Interviewer: The target is a glyoxalase from unclassified Paracoccaceae: MRLDHIQLAIPQDSEDTCREFWVHCLQFKEIEKPENLKLRGGAWFHKEAVEIHLGVETPFFAAKKAHPGIAVKDIHALAGHLEQQGFSVIWDTALPDRDRFFTTDPVGNRIEFLGDT

The starting antibody Fv, numbered sequentially along each chain, is: VH: EVQLQESGPSLVKPSQTLSLTCSVTGDSSKLYEWSWIRKFPGNKLEYMGYIYPAGITSYHPSLKSRISITRDTSKNQHYLQLSSVTTEDTATYYCANFPLYYWGEGTLVTVSA VL: DIVLTQSPATLSVTPGDSVSLSCRASQSIKFLLHWYQQKSHESPRLLIKYASELESGIPSRFSGSGSGTDFTLSINSVETEDFGMYFCQQKVGELWTFGGGTKLEIK

The predicted pose of the binder on its target:
């Protein structure tokens, strides 16, 4: 088995705001949705082995604990870039042999980034 | 360039609510989260908490029962309320961006009868 | 809470001296330490990020070192504009704390 994608919920009419995070900040490429799914709203993004789907949910509540964990090659450069672009970076030290931080996408979804071991 | 300015009363009586406004001017397009910090007499700094996009907040545990941080995005303003104040809440209050890279000028609030 | 202990509380020096300010954490914070300067009647100013990264616009006479629990801010050849308070801050999780500060004053 392999992970195909992760879907995150977003509020109605938030796709452009989310593109600032996923496309412009994180450099994901937007994937065209199948035509029959375009009327539902949302957006699909891809970078390397990671595919993220944003689905509109009404009413919207960001999950407090559920989140994707994404491994990155240069976590310190990513953290600096996120801070420069105005996104939160919250480091922890719970993993003694691996650096990690959490961020929040523009609609409140929690995202974890981890460095390579 | 972002400029932050605190405003509100400089004198508050014990048991009342301290209310401050942070006004943000300039290019705030890269600033999504806002923090409040205070400096006590004797140069002790305390991080009070912050507000995320969508109004999500996080507060220092010692303040959690008395603090409220809110915002009005249409006015580019953020607000601090601290209820049931005592003389121990006398401090200079600062607003800042979330990572504390840009600070306001600070406003002294004295709590006395 | 992670407690940060700064030493000395006061450091009296002559312009041109080189100095080191200490910050010790009550538990490991890895590299997650910032240094701030606050001059009289001014707001705090960020000097050093993540233990050793010099903030843009800060003079190169400032440097930071250390990791884990023991951290140092160094100022090579102190200038008259450097006198004031210096604070360390830890950035672990959401409960950020500051050290008690070191006052750098003219001898």
């Amino acid at each position: 088995m392999r992970l195909d994608h992760i879907q995150l919920a977003i509020p109605q009419d938030s796709e452009d705001t989310c593109r600032e995070f996923w496309v412009h900040c994180l450099q994901f490429k937007e994937i065209e949705k199948p035509e029959n799914l375009k009327l539902r709203g949302g957006a699909w993004f891809h970078k390397e082995a990671v595919e993220i789907h944003l689905g509109v949910e009404t009413p919207f509540f960001a999950a407090k604990k559920a989140h994707p964990g994404i491994a990155v090659k240069d976590i310190h450069a990513l953290a600096g870039h996120l801070e420069q672009q105005g996104f939160s970076v919250i480091w922890d030290t719970a993993l003694p042999d691996r650096d990690r931080f959490f961020t929040t996408d523009p609609v409140g979804n929690r995202i974890e980034f981890l460095g390579d071991t | 360039e972002v400029q932050l300015q605190e405003s509100g009363p400089s004198l508050v009586k014990p048991s009342q609510t301290l209310s401050l406004t942070c006004s943000v001017t300039g290019d705030s397009s890269k600033l999504y989260e806002w923090s409040w910090i205070r400096k006590f007499p004797g140069n002790k700094l305390e991080y009070m908490g912050y507000i995320y996009p969508a109004g999500i907040t996080s507060y220092h545990p010692s303040l959690k029962s008395r603090i409220s941080i809110t915002r009005d995005t249409s006015k580019n303003q953020h607000y601090l309320q601290l209820s049931s104040v005592t003389t121990e809440d006398t401090a200079t209050y600062y607003c800042a961006n979330f990572p504390l890279y840009y600070w306001g000028e600070g406003t002294l609030v004295t709590v006395s009868a | 809470d992670i407690v940060l202990t700064q030493s000395p509380a006061t450091l009296s020096v002559t312009p041109g001296d080189s100095v080191s300010l200490s910050c010790r954490a009550s538990q490991s914070i890895k590299f997650l330490l910032h240094w701030y300067q606050q001059k009289s009647h001014e707001s705090p100013r960020l000097l050093i990020k993540y233990a050793s990264e010099l903030e843009s616009g800060i003079p190169s006479r400032f440097s930071g070192s250390g990791s884990g629990t023991d951290f140092t801010l160094s100022i090579n050849s102190v200038e008259t504009e450097d006198f004031g308070m210096y604070f360390c801050q830890q950035k672990v999780g959401e409960l950020w704390t500051f050290g008690g500060g070191t006052k750098l004053e003219i001898k």

Designer: Every structure and binding outcome here is a computed prediction, not a measurement.

Interviewer: The first round pairs heavy-chain F98S with light-chain L32K. F98 rests against target S88 and I90, and L32 against target W91. Should I prioritize this variant?

Designer: No, predicted binding falls sharply, so the starting design remains the template. The variant cannot be placed reliably on the target. Losing hydrophobic contact is a plausible cause, though either mutation could be responsible.

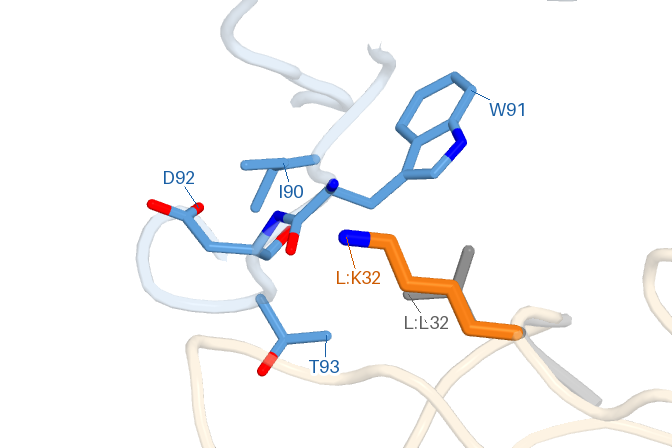
Light-chain L32K, laid onto the earlier pose near target I90, W91 and T93, with the old side chain gray, the new one orange and target residues blue. Only one of the repeated predictions is pictured each time, with dashes for its possible hydrogen bonds; the text follows the consensus of the predictions, so the two can differ.

Interviewer: Heavy-chain K30 grazes target Q84, Q85 and G86, while heavy-chain E33 touches target S88. Do K30R and E33A together favour or disfavour binding?

Designer: They favour predicted binding, and both enter the template. R30 finds no stable partner, but A33 forms a backbone hydrogen bond with target G86. Heavy-chain L31 now meets target E20 and F87, and heavy-chain A54 meets target V107. The loops may settle closer, though neither mutation can take sole credit.

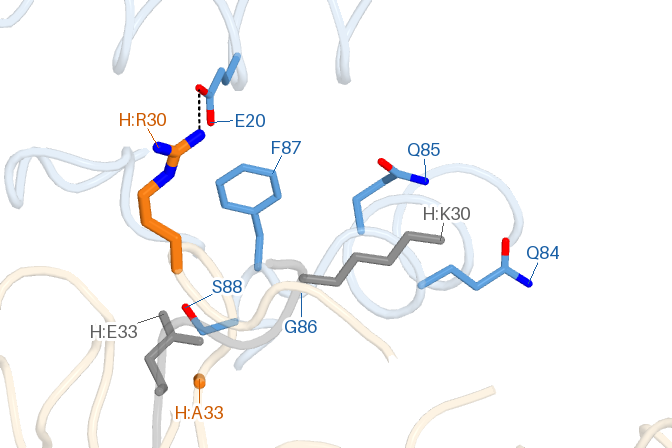
Heavy-chain E33A and K30R with target E20, Q85, G86 and S88.

Interviewer: Is heavy-chain A54S, at that contact with target V107, likely to be harmful?

Designer: Yes, it is predicted to harm binding, so alanine stays. Serine loses V107 and only brushes target P106. A hydroxyl probably suits this hydrophobic patch less than a methyl does.

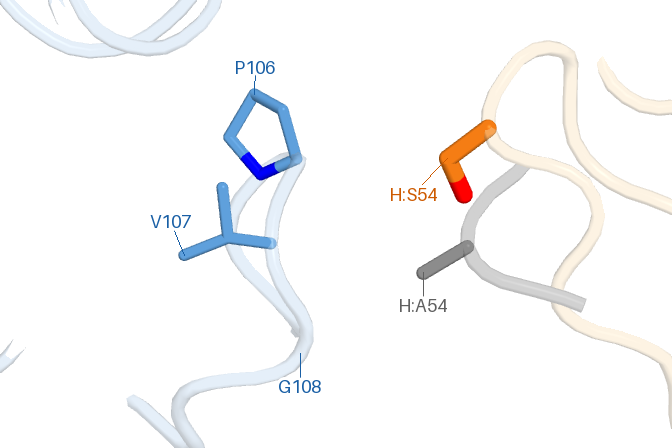
Heavy-chain A54S beside target P106, V107 and G108.

Interviewer: Light-chain F31 lies against target H76, W91 and D99, and light-chain G93 shares a backbone hydrogen bond with W91. Would you expect F31H with G93L to destabilise the complex?

Designer: Yes, the modelled complex is less stable, and neither is kept. H31 touches and hydrogen-bonds to target H76 but leaves W91 and D99. L93 retains the backbone bond and reaches target D92. Lost aromatic packing may be the cost, but the mutations are not separated.

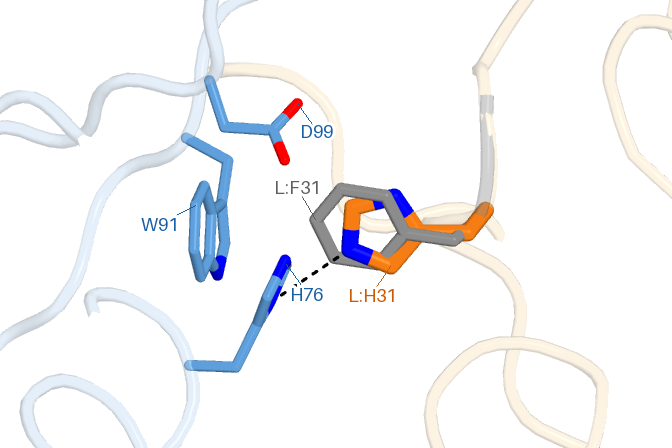
Light-chain F31H among target H76, W91 and D99.

Interviewer: Heavy-chain Y32 contacts target Q85 and G86. Light-chain Y50 hydrogen-bonds to target E83 and W91 and leans on W91. Is the Y32H and Y50W variant worse than the template?

Designer: No, predicted binding is about equivalent, and the template stands. H32 keeps G86, and W50 keeps the W91 packing without the hydrogen bonds. The contacts gained earlier by heavy-chain L31 and A33 disappear, while heavy-chain Y52 bonds to the target S88 backbone. The contacts do not explain why those losses cost so little.

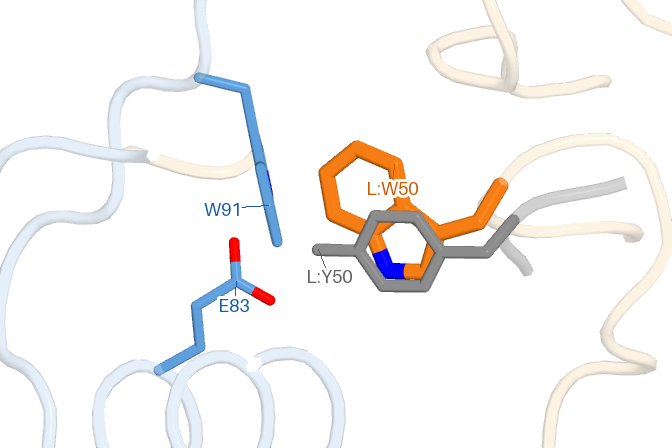
Light-chain Y50W with target E83 and W91.

Interviewer: Heavy-chain A33 has its backbone bond to target G86, and heavy-chain A54 touches target V107. Is the effect of A33E with A54I on affinity positive, negative or null?

Designer: Negative in the prediction, so both alanines stay. I54 still touches V107, and E33 trades G86 for packing and a hydrogen bond at target S88. Heavy-chain Y52 gains a bond to target T104, but heavy-chain L31 loses target E20 and F87. This partly reverses round two, hinting that glutamate displaces the loop, though isoleucine may contribute.

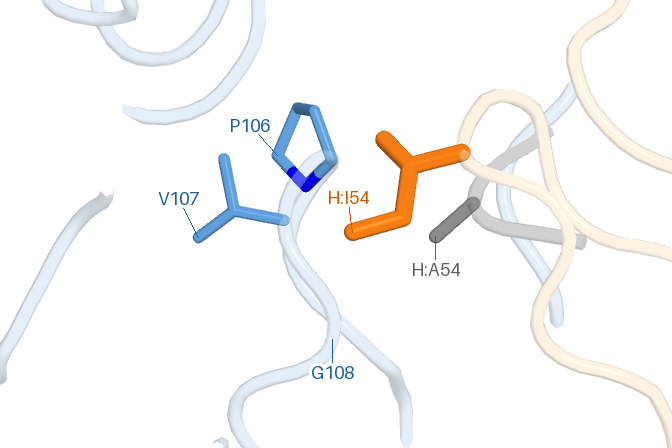
Heavy-chain A54I beside target P106, V107 and G108.

Interviewer: Heavy-chain F98 covers target S88, V89 and I90, and light-chain G93 bonds to the target W91 backbone. Should I prioritize F98D with G93P?

Designer: No, deprioritize it; predicted binding falls steeply, and no dependable bound arrangement emerges. Aspartate would put charge against a largely hydrophobic surface, and proline lacks a backbone NH to donate a hydrogen bond. Either could explain it.

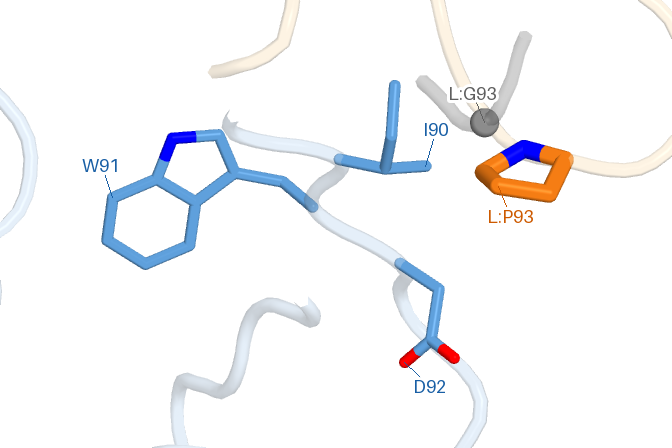
Light-chain G93P near target I90, W91 and D92.

Interviewer: Heavy-chain R30 has no lasting target contact, and light-chain W96 only skims target V89. Comment on R30K combined with W96M.

Designer: The pair strongly disfavours predicted binding and is dropped. Neither new residue holds a target contact. Light-chain K91 gains a salt bridge to target E83, while heavy-chain F98 loses V89. The tryptophan may support neighbouring loops, but it is not changed alone, and the contacts hardly explain so large a fall.

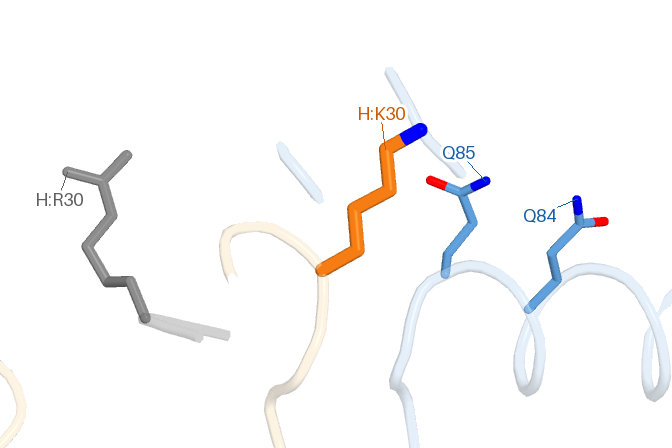
Heavy-chain R30K near target Q84 and Q85, with the old binder laid onto the new pose.

Interviewer: Heavy-chain Y32 sits against target Q85 and G86. Is Y32A likely to be harmful?

Designer: No, it is predicted to be about neutral, and the template is unchanged. Alanine keeps G86 and gives up Q85, which suggests the ring adds little.

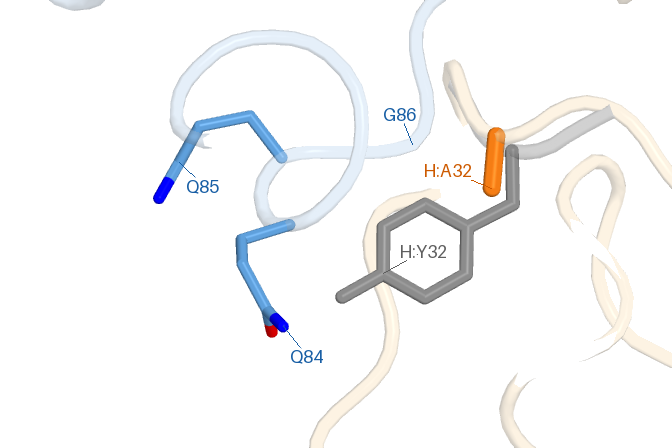
Heavy-chain Y32A beside target Q84, Q85 and G86.

Interviewer: Heavy-chain Y52 contacts target F87, S88 and T104, and hydrogen-bonds to the T104 backbone. Would you expect Y52W to destabilise the complex?

Designer: Yes, that is the prediction, so it is set aside. Tryptophan keeps the packing, adds target G86 and bonds to the target D105 backbone instead. The larger ring may fit awkwardly despite touching more.

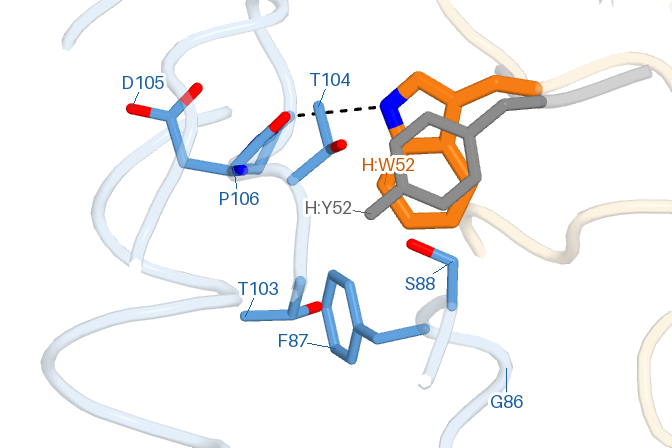
Heavy-chain Y52W with target G86, F87, S88, T104 and D105.

Interviewer: Light-chain L32 rests on target W91. Is the L32T variant worse at binding than the template?

Designer: No, it is predicted to be about equivalent, and leucine stays. Threonine still meets W91, and light-chain Y50 gains packing against target E83. A smaller uncharged residue apparently suffices.

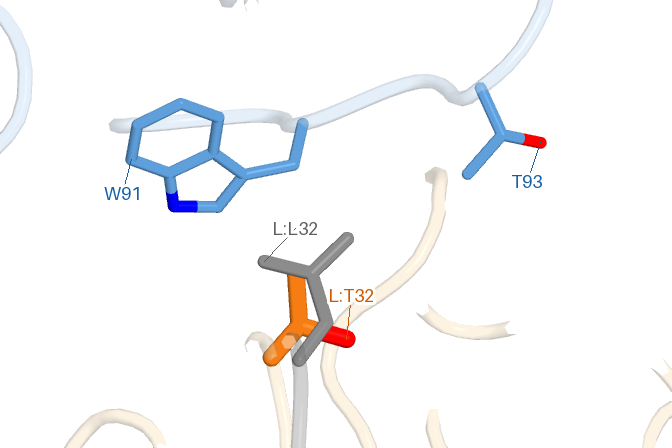
Light-chain L32T near target W91 and T93.

Interviewer: Heavy-chain Y52E replaces the ring lying against target F87, S88 and T104. Is its effect on affinity positive, negative or null?

Designer: Positive, as computed, and E52 joins the template. Glutamate hydrogen-bonds to S88 and T104 and still lies against T104. Their hydroxyl groups are natural partners for a carboxylate, which probably suits this spot better than either aromatic ring.

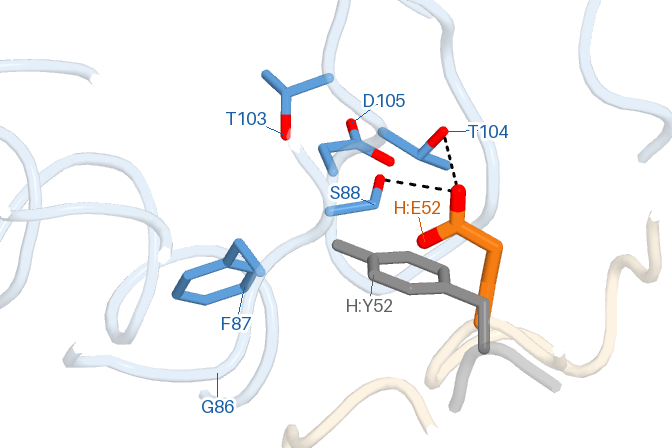
Heavy-chain Y52E with target F87, S88 and T104.

Interviewer: Heavy-chain Y32 touches target Q85 and G86, and heavy-chain P99 touches target E83. Should I prioritize Y32A with P99S?

Designer: Yes, predicted binding rises, and both are carried forward. A32 keeps G86 and S99 keeps E83. Heavy-chain L31 gains target T17, and light-chain Y50 settles against E83. Y32A alone is neutral on an earlier template, which points to P99S or the combination, perhaps through a less constrained loop.

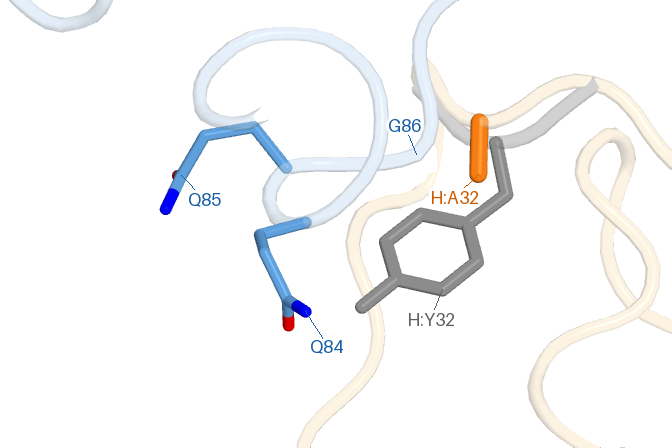
Heavy-chain Y32A near target Q84, Q85 and G86.

Interviewer: Heavy-chain S29 only grazes target Q85, as heavy-chain P53 does target P106. Comment on whether S29P with P53Y favours or disfavours binding.

Designer: The pair favours modelled binding and enters the template. P29 now sits against Q85 and Y53 against P106, while heavy-chain R30 gains a salt bridge to target E20. Aromatic rings often stack well on proline, and fuller contact at both sites plausibly helps, but each mutation's share is unknown.

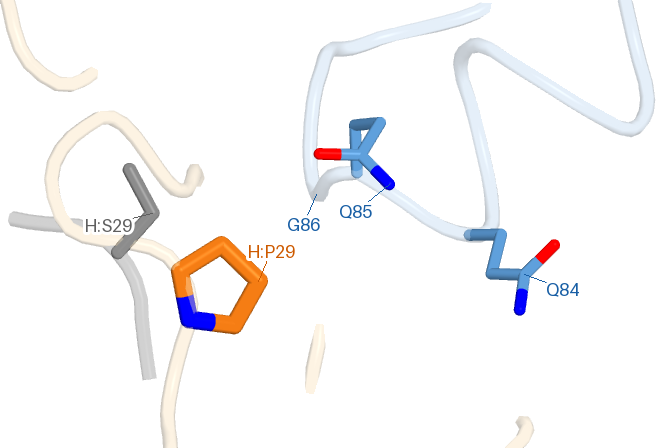
Heavy-chain S29P beside target Q84, Q85 and G86.

Interviewer: Heavy-chain L31 nestles among target T17, E20, F87 and P106, and heavy-chain Y53 also covers P106. Is L31V with Y53M likely to be harmful?

Designer: Yes, predicted binding weakens, so neither is kept. V31 loses T17, M53 scarcely reaches P106, and heavy-chain R30 loses a hydrogen bond to T17. The reduced contact probably outweighs a new bond from heavy-chain S99 to target E83.

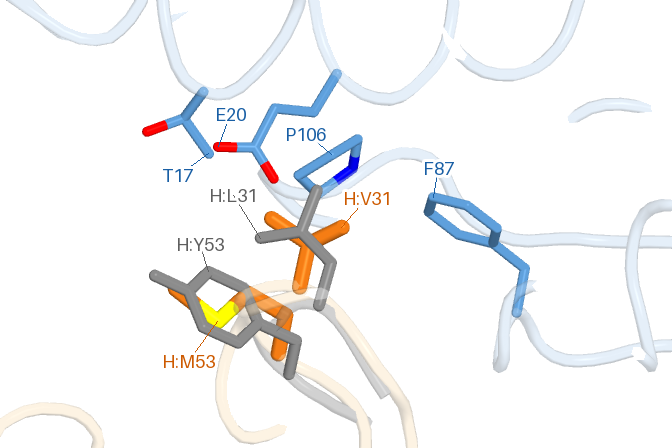
Heavy-chain L31V and Y53M with target T17, E20, F87 and P106.

Interviewer: Heavy-chain S99 lies against target E83. Would you expect S99Q to destabilise the complex?

Designer: Yes, the predicted complex is less stable, and serine stays. Glutamine keeps E83 and bonds to the target F87 backbone. Heavy-chain Y53 also reaches F87, and light-chain K30 bonds to the backbones of target L95 and R98. However, heavy-chain P29 loses target Q85, and heavy-chain R30 and L31 lose target T17. The longer side chain may shift the antibody away from that edge.

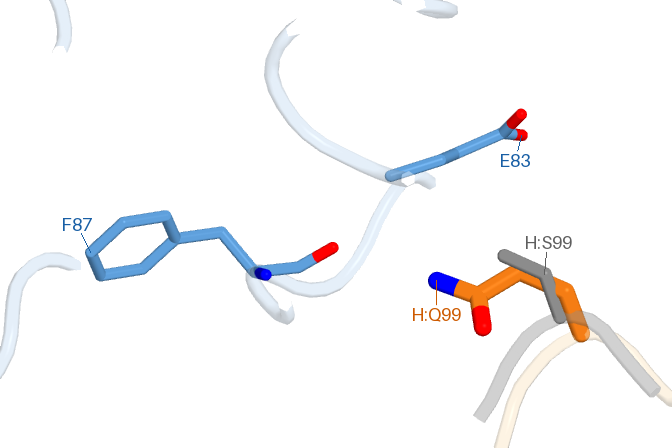
Heavy-chain S99Q with target E83 and F87.

Interviewer: Heavy-chain P29 contacts target Q85. Is the P29Q variant worse than the template?

Designer: No, predicted binding is about the same, and proline stays. Glutamine keeps Q85 and hydrogen-bonds to the backbones of target Q84 and G86. Those bonds may only repay the cost of ordering a flexible side chain and stripping away its water.

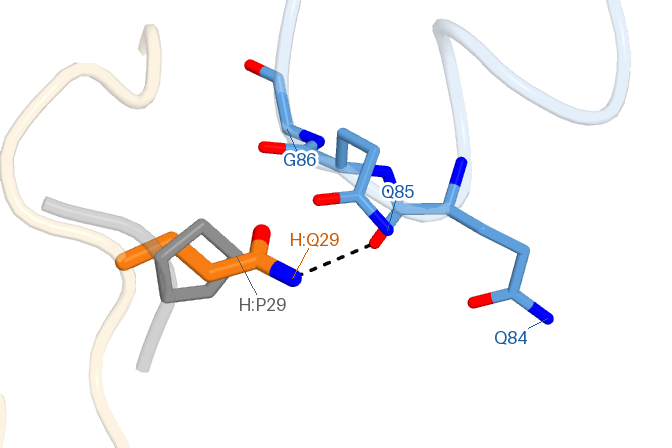
Heavy-chain P29Q beside target Q84, Q85 and G86.

Interviewer: Which design is best overall?

Designer: The one carrying heavy-chain S29P, K30R, Y32A, E33A, Y52E, P53Y and P99S, with the light chain unchanged. Its predicted binding is far better than the starting design's, and its interface is confidently modelled: VH: EVQLQESGPSLVKPSQTLSLTCSVTGDSPRLAAWSWIRKFPGNKLEYMGYIEYAGITSYHPSLKSRISITRDTSKNQHYLQLSSVTTEDTATYYCANFSLYYWGEGTLVTVSA VL: DIVLTQSPATLSVTPGDSVSLSCRASQSIKFLLHWYQQKSHESPRLLIKYASELESGIPSRFSGSGSGTDFTLSINSVETEDFGMYFCQQKVGELWTFGGGTKLEIK

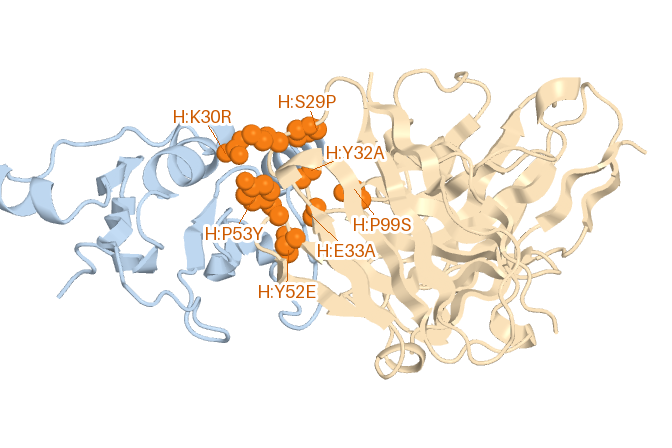
The whole final complex, with the target pale blue, the binder pale orange and side chains that differ from the start as orange spheres.

Interviewer: What does this target want from a binder?

Designer: The predictions favour hydrophobic cover from target S88 to W91, supplied by aromatic residues at heavy-chain 98 and light-chain 31, with leucine or threonine at light-chain 32. They also favour retaining light-chain G93 and W96, although the evidence for these and the aromatics comes from paired mutations.

On the heavy chain, they favour glutamate at 52 for target S88 and T104, alanine at 54 for target V107, and serine at 99 beside target E83. Paired mutations support heavy-chain A33 against the target G86 backbone, heavy-chain Y53 on target P106, and heavy-chain R30 and L31 reaching target T17 and E20. Heavy-chain 29 and 32 are more tolerant.

The predictions argue against tryptophan at heavy-chain 52, serine at 54, glutamine at 99 and, less certainly, polar replacements at 98. Extra contacts alone do not ensure better predicted binding, especially when others are lost elsewhere.